The target is a DUF6305 domain-containing protein from unclassified Candidatus Aminicenantes, possibly just one domain of it. The site is a patch of helices and neighbouring loops, with both greasy and charged side chains.

Target sequence: MKRTIVTLKSLATIIMILSAGAQPKPPQFSPPALITSAGQNAEVQMVAVLAKRAGLDHNLNKLATAEDLSGQRTLILVLGASLKGLGAAGLDISKEMNRVQGLVEAARQKNIPVLCLHLGGEERRGAQSDEFIKAFLPAARMAIVVKSGNKDGLFTRLCQEHSIVLVEVEKTVEALEPLKKAFALS

The starting design is a 70-residue minibinder: MLDEFDEFMKEFKDLYEFAFKVAKALGKDDKEKILDVFLEVMATPQKDDETDEEFKARKKKKIEEYFKKQ

Modelled complex:
Amino acid sequence: MKRTIVTLKSLATIIMILSAGAQPKPPQFSPPALITSAGQNAEVQMVAVLAKRAGLDHNLNKLATAEDLSGQRTLILVLGASLKGLGAAGLDISKEMNRVQGLVEAARQKNIPVLCLHLGGEERRGAQSDEFIKAFLPAARMAIVVKSGNKDGLFTRLCQEHSIVLVEVEKTVEALEPLKKAFALS
Amino acid sequence: MLDEFDEFMKEFKDLYEFAFKVAKALGKDDKEKILDVFLEVMATPQKDDETDEEFKARKKKKIEEYFKKQ
């Protein structure tokens, strides 16, 4: 009886340790992928270039809304605020937050997984960019991050908190291989 | 969507030609390396207080620095 109670507690502890200590394998994502920014950054264009090099069937739409999820199997969010990019799109921080919130909620309702990228490094950190990161990274299954944007450990903490698979790369071009692996592409 | 990609590729082409010239001048004309260096530089965000002229100059300087480190 005491042995059974210890075994059940030990099993529960082992399950929790295995879940925490054994990093989950990268989730598999399926094409086609809808690519948009969260903050109207120019890096979204670089993600489209990487997607093309990866052979990923994708659709880039900087102003995507819930309707654009029709027929999509993955939502890719490129995190980071550009005030110049927002102005050029006729948006402000509040309108962009509302757009992306609606899109992420629709993806959740449709069981469309979210992959986040943060490729702007240190230059895409600060009050506005961090607002988008904190708001939308928690919806992701996986994040690919250029390491210089994670000097303070923000992505590490958020990904651990929300059971998000974090992949750090040194250079933007190195995001190609994790992106290919996420979609099981050659 | 296509129009935005075409505009991106136009800026891309001008700066890519600069990267190619720098690489060739330094005897480092591996096309794969030129493309990789260029993609890294094009991923650089513009600073909020930076003019377009300053940004272009900073990207060109980064291209030169990347090839000198090779």
């Amino acid at each position: 009886m005491k042995r059974t109670i210890v075994t059940l507690k030990s099993l529960a502890t082992i399950i929790m340790i295995l879940s925490a200590g054994a990093q989950p394998k990268p989730p598999q994502f399926s094409p086609p992928a809808l690519i948009t920014s969260a903050g109207q950054n120019a890096e979204v264009q670089m993600v489209a270039v990487l997607a093309k090099r990866a052979g990923l069937d994708h659709n880039l739409n900087k102003l995507a809304t819930a309707e654009d999820l029709s027929g999509q199997r993955t939502l890719i969010l490129v995190l980071g605020a550009s005030l110049k990019g927002l102005g050029a799109a006729g948006l402000d921080i509040s309108k962009e937050m509302n757009r992306v919130q609606g899109l992420v909620e629709a993806a959740r309702q449709k069981n469309i997984p979210v992959l986040c990228l943060h490729l702007g490094g240190e230059e895409r950190r600060g009050a506005q960019s961090d607002e988008f990161i904190k708001a939308f990274l928690p919806a992701a299954r996986m994040a690919i991050v250029v390491k210089s944007g994670n000097k303070d450990g923000l992505f590490t903490r958020l990904c651990q908190e929300h059971s998000i698979v974090l992949v750090e790369v040194e250079k933007t071009v190195e995001a190609l291989e994790p992106l290919k692996k996420a979609f099981a592409l050659s | 969507m296509l129009d935005e990609f075409d505009e991106f590729m136009k800026e891309f082409k001008d700066l890519y030609e600069f990267a190619f010239k720098v690489a060739k001048a330094l005897g480092k004309d591996d096309k794969e390396k030129i493309l990789d260096v260029f993609l890294e530089v094009m991923a650089t965000p513009q600073k909020d207080d930076e003019t377009d002229e300053e940004f272009k100059a900073r990207k060109k300087k980064k291209i030169e620095e990347y090839f000198k480190k090779q």

Nothing here is measured: every structure and every effect on binding comes from a model. Each round makes substitutions in the best design so far and is compared with it.

Problem 1. Assume D36L and A43Q are introduced in the binder's third helix. Is binding predicted to drop?

Solution. Yes, it is predicted to drop. One substitution trades a charge for a greasy group, and the other lengthens a tiny side chain. The model cannot place either the starting design or this variant reliably on the target, so contacts offer no explanation. The starting design stays.

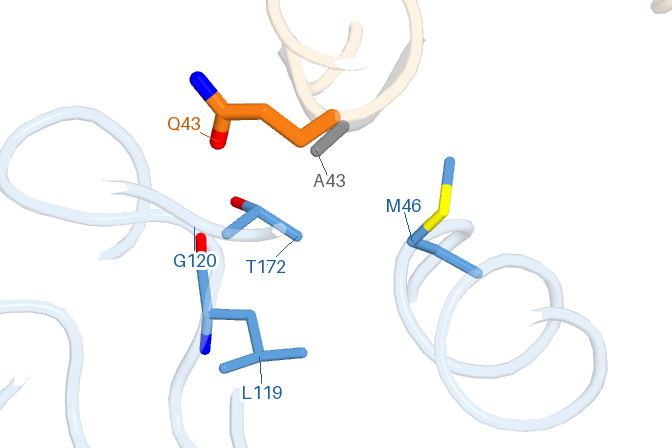
A43Q near target Met46, Leu119, Gly120 and Thr172, with the old side chain gray, the new one orange and target residues blue. Here and below, any dashes link polar atoms that lie close in one sampled model; only those that persist from model to model count as bonds in the text.

Problem 2. If we swap in D52K, in the fourth helix, is the binder predicted to hold on any differently?

Solution. Yes, its predicted hold weakens. The charge flips from negative to positive, but with neither design settling into a dependable position, no contact accounts for the result. Binder Asp52 stays.

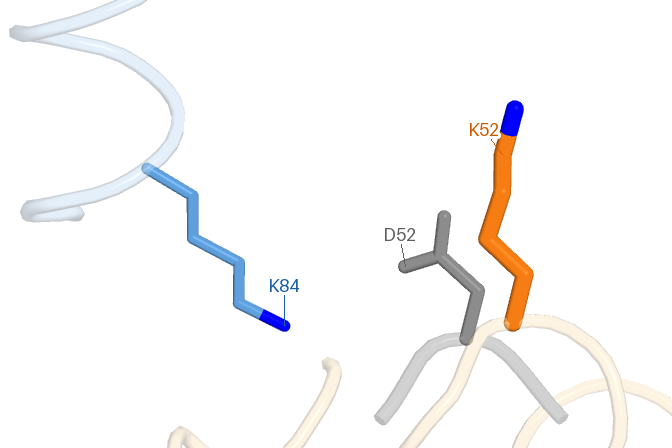
D52K beside target Lys84.

Problem 3. True or false: Y66E, in the fourth helix, changes predicted binding very little.

Solution. False; predicted binding improves. With Tyr66 the binder has no clear placement. With Glu66 it has one, and the new carboxylate forms a salt bridge with target Lys171. Pairing these opposite charges plausibly helps to position the binder. Y66E is carried forward.

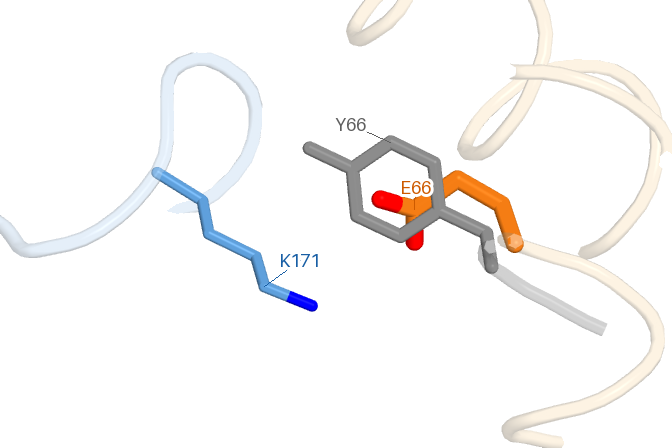
Y66E beside target Lys171.

Problem 4. Could you say whether F8D, in the first helix, is favourable for predicted binding?

Solution. No, it is predicted to be unfavourable. Binder Phe8 rests against target Gln45 and Met46, whereas the Asp8 variant cannot be placed reliably. A carboxylate is costly to strip of water, so it is probably a poor stand-in for a ring beside methionine. Phe8 stays.

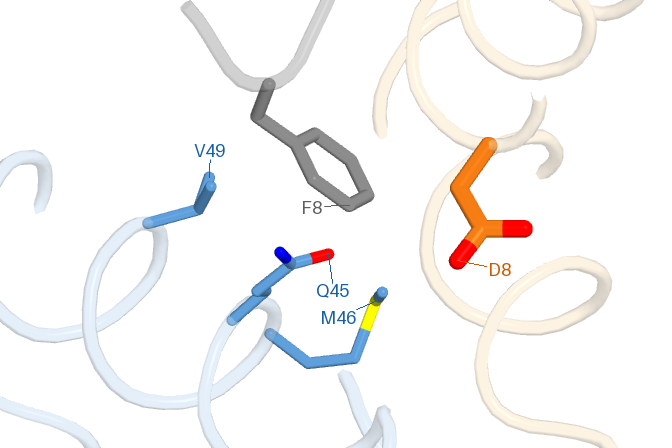
F8D, with the variant laid onto the earlier design's pose, near target Gln45, Met46 and Val49.

Problem 5. State whether A43E, in the third helix, with P45N, in the following loop, is favourable or unfavourable for predicted binding.

Solution. Unfavourable, in the model. Binder Ala43 touches target Thr172, and binder Pro45 nestles against target Gly120, Glu123 and Arg124. After the substitutions, the binder's position becomes uncertain. Glutamate may be too large and charged for its spot, or the loop may need proline's rigidity; the pair cannot tell us which. Neither is kept.

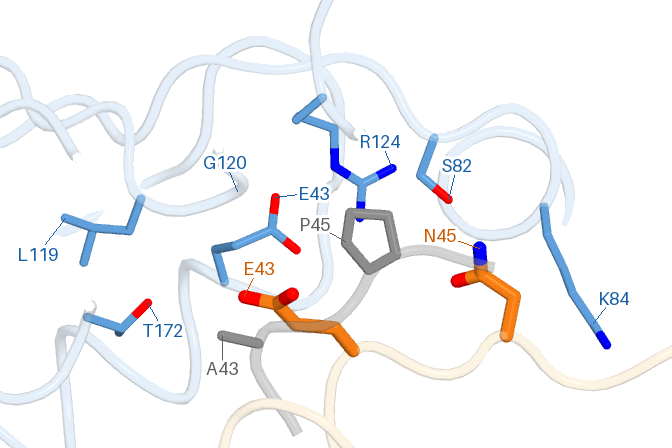
A43E and P45N near target Glu43, Ser82, Lys84, Leu119, Gly120, Arg124 and Thr172.

Problem 6. Assume L39I is introduced in the third helix. Is binding predicted to drop?

Solution. No, it is predicted to rise. Binder Leu39 touches target Met46 and Val49; Ile39 keeps both and also reaches target Leu50 and Arg53. Binder Glu32 gains a salt bridge with that arginine too. The two side chains are equally large, so isoleucine's branching nearer the backbone probably fits this greasy surface better. L39I is carried forward.

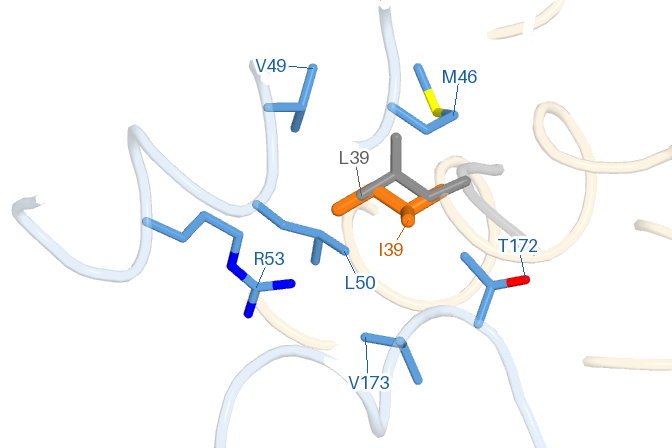
L39I among target Met46, Val49, Leu50, Arg53, Thr172 and Val173.

Problem 7. With L2K in the first helix and E40Q in the third, is the binder predicted to hold on any differently?

Solution. Yes, it is predicted to lose some grip. Binder position 2 has no lasting target contact either way. Binder Gln40, like Glu40, lies against target Lys171 and Thr172 and hydrogen-bonds to the backbone of target Thr172 and Val173. These unchanged contacts do not explain the decline. Both substitutions are dropped.

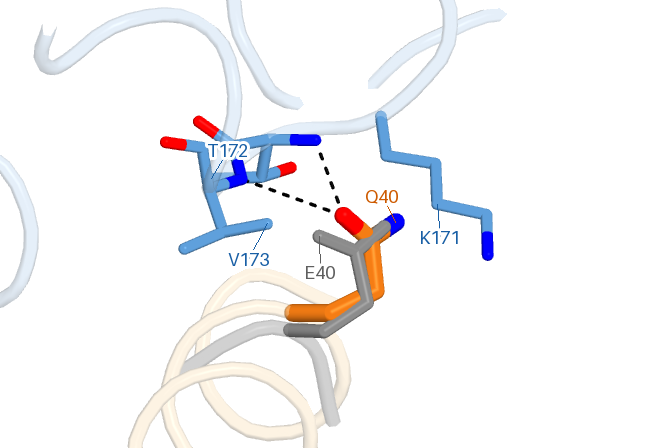
E40Q beside target Lys171, Thr172 and Val173.

Problem 8. True or false: E40N with A43S, both in the third helix, changes predicted binding very little.

Solution. False; the model predicts better binding. The shorter binder Asn40 keeps the hydrogen bonds to the backbone of target Thr172 and Val173, and now leans on target Lys171 and Val173. Binder Ser43 touches target Thr172 as alanine does, but adds a hydrogen bond to it. Binder Ile39 also reaches that threonine. Short polar groups seem to suit this close approach, though neither substitution can claim the gain alone. Both are carried forward.

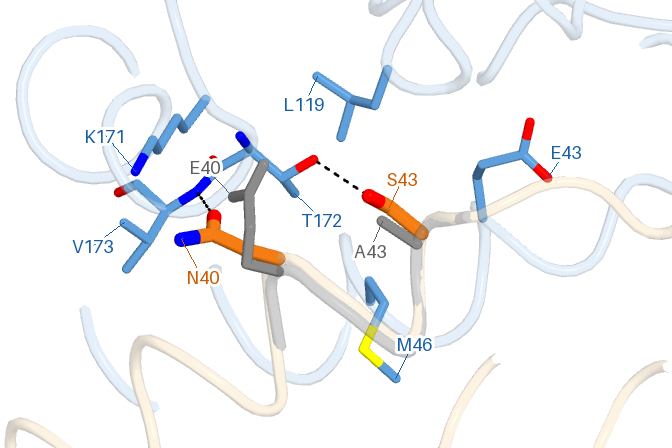
E40N and A43S near target Glu43, Met46, Leu119, Lys171, Thr172 and Val173.

Problem 9. Would you call S43V, in the third helix, with D52E, in the fourth, favourable for predicted binding?

Solution. No, the prediction is strongly unfavourable. Binder Val43 touches target Glu43, Met46 and Thr172 but has no hydroxyl for serine's hydrogen bond, and binder Pro45 loses contact with target Gly120. Binder Glu52 preserves Asp52's salt bridge with target Lys84. Crowding and lost hydrogen bonding at binder position 43 are the likelier causes, although valine is not tested alone. Neither is kept.

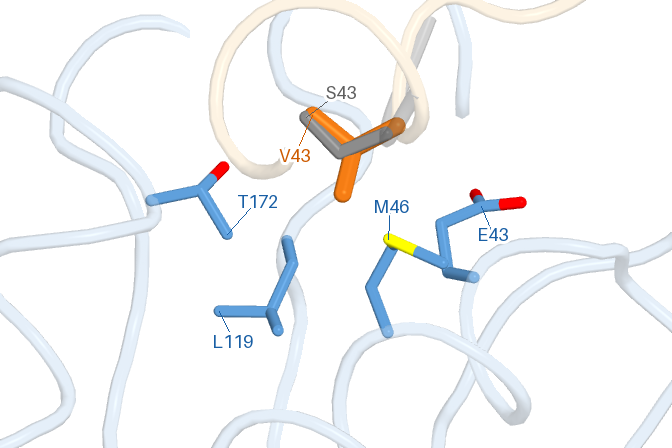
S43V near target Glu43, Met46, Leu119 and Thr172.

Problem 10. State whether E7K, in the first helix, is favourable or unfavourable for predicted binding.

Solution. Unfavourable, by prediction. Neither Glu7 nor Lys7 of the binder keeps in touch with the target, so contacts give no reason. Added positive charge might be unwelcome facing a site with several lysines and arginines, but that is conjecture. Glu7 stays.

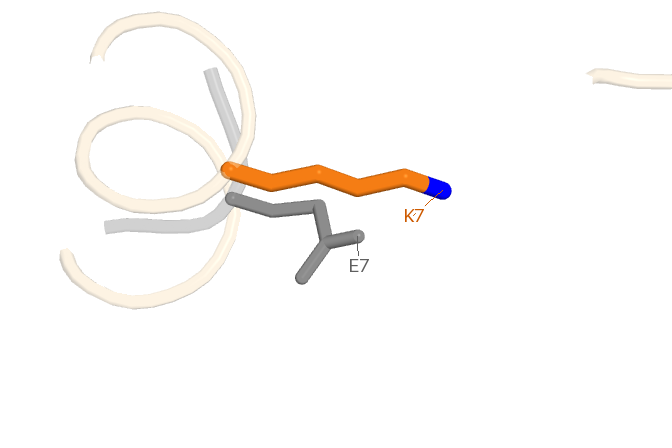
E7K, with no target residue close enough to draw.

Problem 11. Assume L35Y is introduced in the third helix and D48N in the loop after it. Is binding predicted to drop?

Solution. Yes, a drop is predicted. Binder Tyr35 lies against target Arg53 as leucine does, and binder position 48 only grazes target Leu83 in either form. However, binder Ile39 loses target Leu50 and Arg53. The ring may disturb its neighbour's fit, though the lost charge at binder position 48 could also matter. Both are dropped.

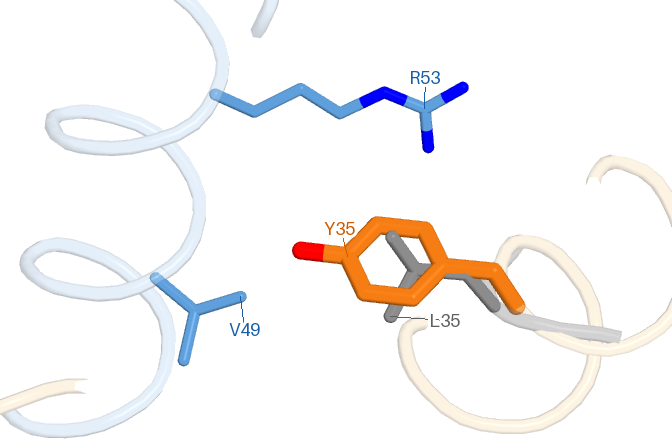
L35Y beside target Val49 and Arg53.

Problem 12. If we swap in F20K, in the second helix, is the binder predicted to hold on any differently?

Solution. Not really; the predicted hold is much the same. Binder position 20 makes no persistent target contact as either an aromatic or a charged residue, which probably explains the tolerance. Binder Phe8 slips off target Met46 at no evident cost. Phe20 stays.

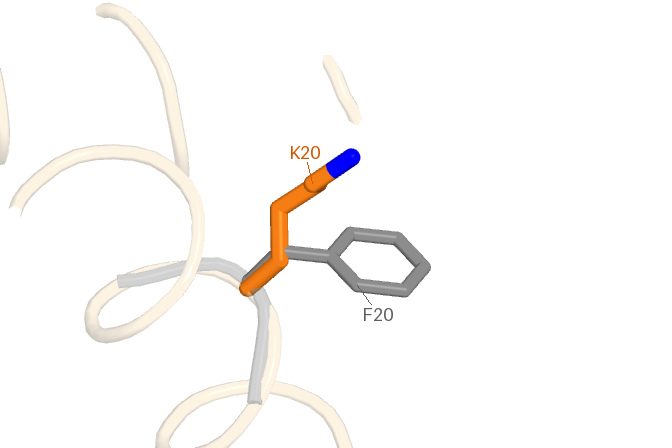
F20K, with no target residue near enough to show.

Problem 13. True or false: E4A, in the first helix, with S43F, in the third, changes predicted binding very little.

Solution. False; predicted binding deteriorates sharply. Binder Ala4 gives up Glu4's salt bridge with target Lys62. Binder Phe43 touches target Glu43, Met46, Val47, Leu119 and Thr172, but sacrifices serine's hydrogen bond. Binder Asn40 gains a hydrogen bond to target Thr172, while binder Ile39 loses touch with that residue. More contact need not mean better fit: the ring may be wedged into too little room, though E4A may share the blame. Neither is kept.

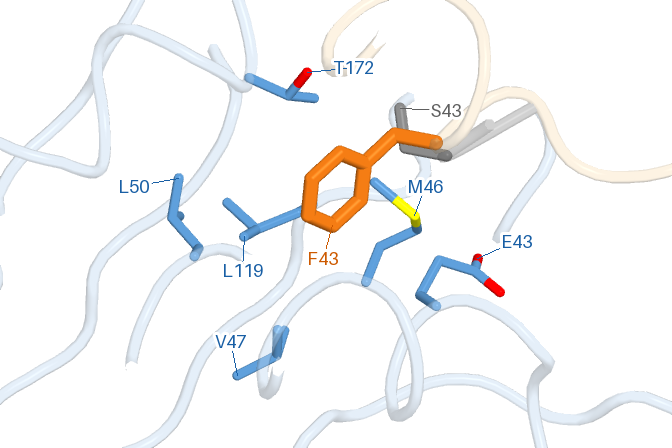
S43F among target Glu43, Met46, Val47, Leu50, Leu119 and Thr172.

Problem 14. Could you say whether A25K, in the second helix, is favourable for predicted binding?

Solution. It is predicted to be neutral. Binder position 25 has no regular target partner before or after, and lysine is generally comfortable in helices. Evidently added positive charge is not penalised everywhere. Ala25 stays.

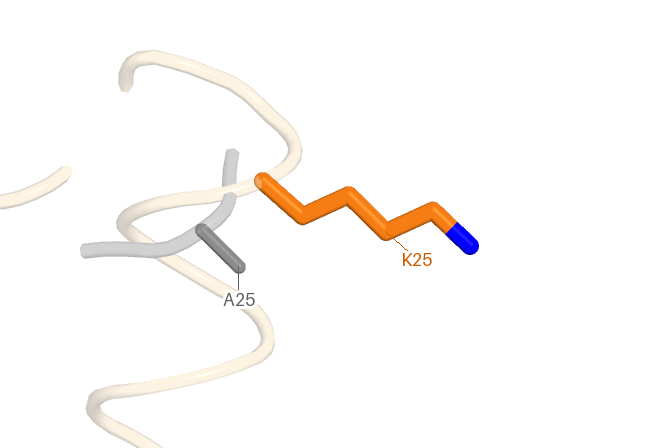
A25K, with no target residue within drawing range.

Problem 15. State whether E4D, in the first helix, with D48F, in the loop after the third, is favourable or unfavourable for predicted binding.

Solution. Neither; the prediction looks neutral. Binder position 4 exchanges its salt bridge with target Lys62 for a contact with target Ala88. Binder Phe48 loses aspartate's faint brush with target Leu83, and binder Ile39 loses target Arg53. Either these contacts matter little or the effects cancel. The best design so far is unchanged.

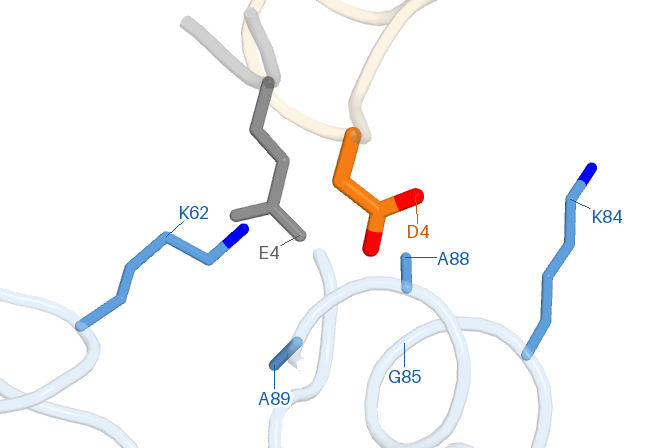
E4D near target Lys62, Lys84, Gly85, Ala88 and Ala89.

Problem 16. Assume F8T is introduced in the first helix and L35W in the third. Is binding predicted to drop?

Solution. No, it is predicted to stay level. Binder Thr8 loses the phenylalanine's contacts with target Gln45 and Met46, but binder Phe12 picks up Gln45. Binder Trp35 covers target Val49 as well as Arg53. Meanwhile binder Ile39 loses target Val49 and Leu50, and binder Asp36 loses its salt bridge with target Arg53. Gains may offset losses, and bulk at binder position 35 is not always penalised. Neither is kept.

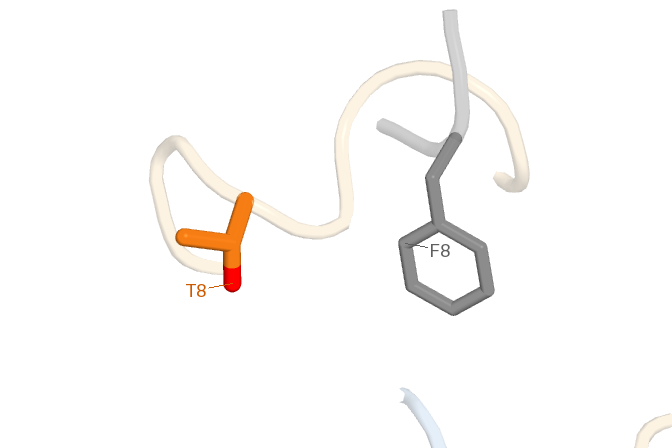
F8T, with the old binder laid onto the new pose and no target residue close enough to draw.

Problem 17. With E4D in the first helix and Q46E in the loop after the third, is the binder predicted to hold on any differently?

Solution. Yes, it is predicted to hold on better. Binder Gln46 only skims target Lys84, whereas Glu46 hydrogen-bonds to target Ser82 and forms a salt bridge with target Arg124. Binder position 4 switches its salt bridge from target Lys62 to Lys52. Binder Phe12 and Phe38 gain target Gln45 and Met46 respectively, and the backbone of binder Lys47 hydrogen-bonds to target Lys84.

Three salt bridges disappear: binder Asp52, Arg58 and Glu66 with target Lys84, Glu123 and Lys171, respectively. This suggests the binder reseats itself. Glu46 is an appealing explanation, since E4D brings no gain alongside D48F, but neither substitution is isolated. Both are carried forward.

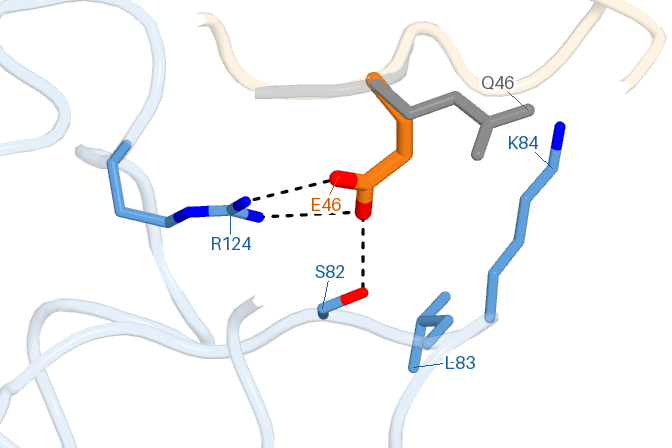
Q46E near target Ser82, Leu83, Lys84 and Arg124.

This design is the overall best. It carries E4D, L39I, E40N, A43S, Q46E and Y66E, and is predicted to bind far better than the starting design, with a confidently modelled interface.

Final sequence: MLDDFDEFMKEFKDLYEFAFKVAKALGKDDKEKILDVFINVMSTPEKDDETDEEFKARKKKKIEEEFKKQ

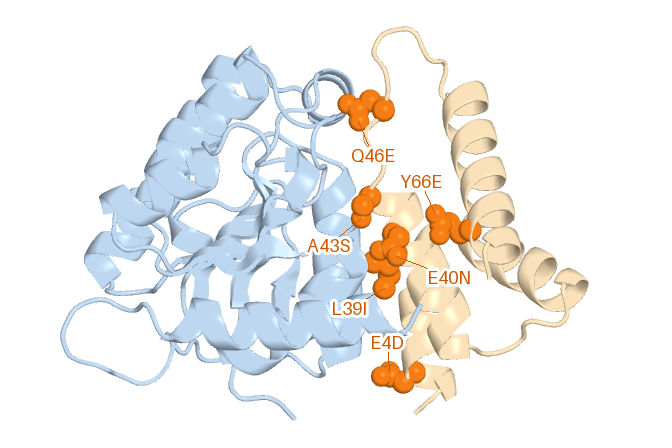
The whole final complex, with the target pale blue, the binder pale orange and side chains that differ from the start as orange spheres.

The predictions favor a greasy centre with polar anchors around it. Binder Phe5, Phe8, Met9, Phe12, Leu35, Phe38, Ile39 and Met42 cover the target helix bearing Met46, Val49 and Leu50, with isoleucine preferred over leucine at binder position 39. Short polar side chains, binder Asn40 and Ser43, supply hydrogen bonds around target Thr172 and Val173. Binder Pro45 sits against the target loop from Gly120 to Arg124, and the backbone of binder Lys47 and Glu50 bonds to target Lys84.

At the rim, the predictions favor acids facing the target's basic residues: binder Asp4 with target Lys52, binder Glu32 and Asp36 with target Arg53, and binder Glu46 with target Arg124. Binder Glu66 helps early, though its salt bridge does not last.

On the binder, the predictions argue against aspartate at position 8 and lysine at 7 or 52. They also discourage anything larger than serine at position 43: every such variant fares worse, although each carries a second substitution.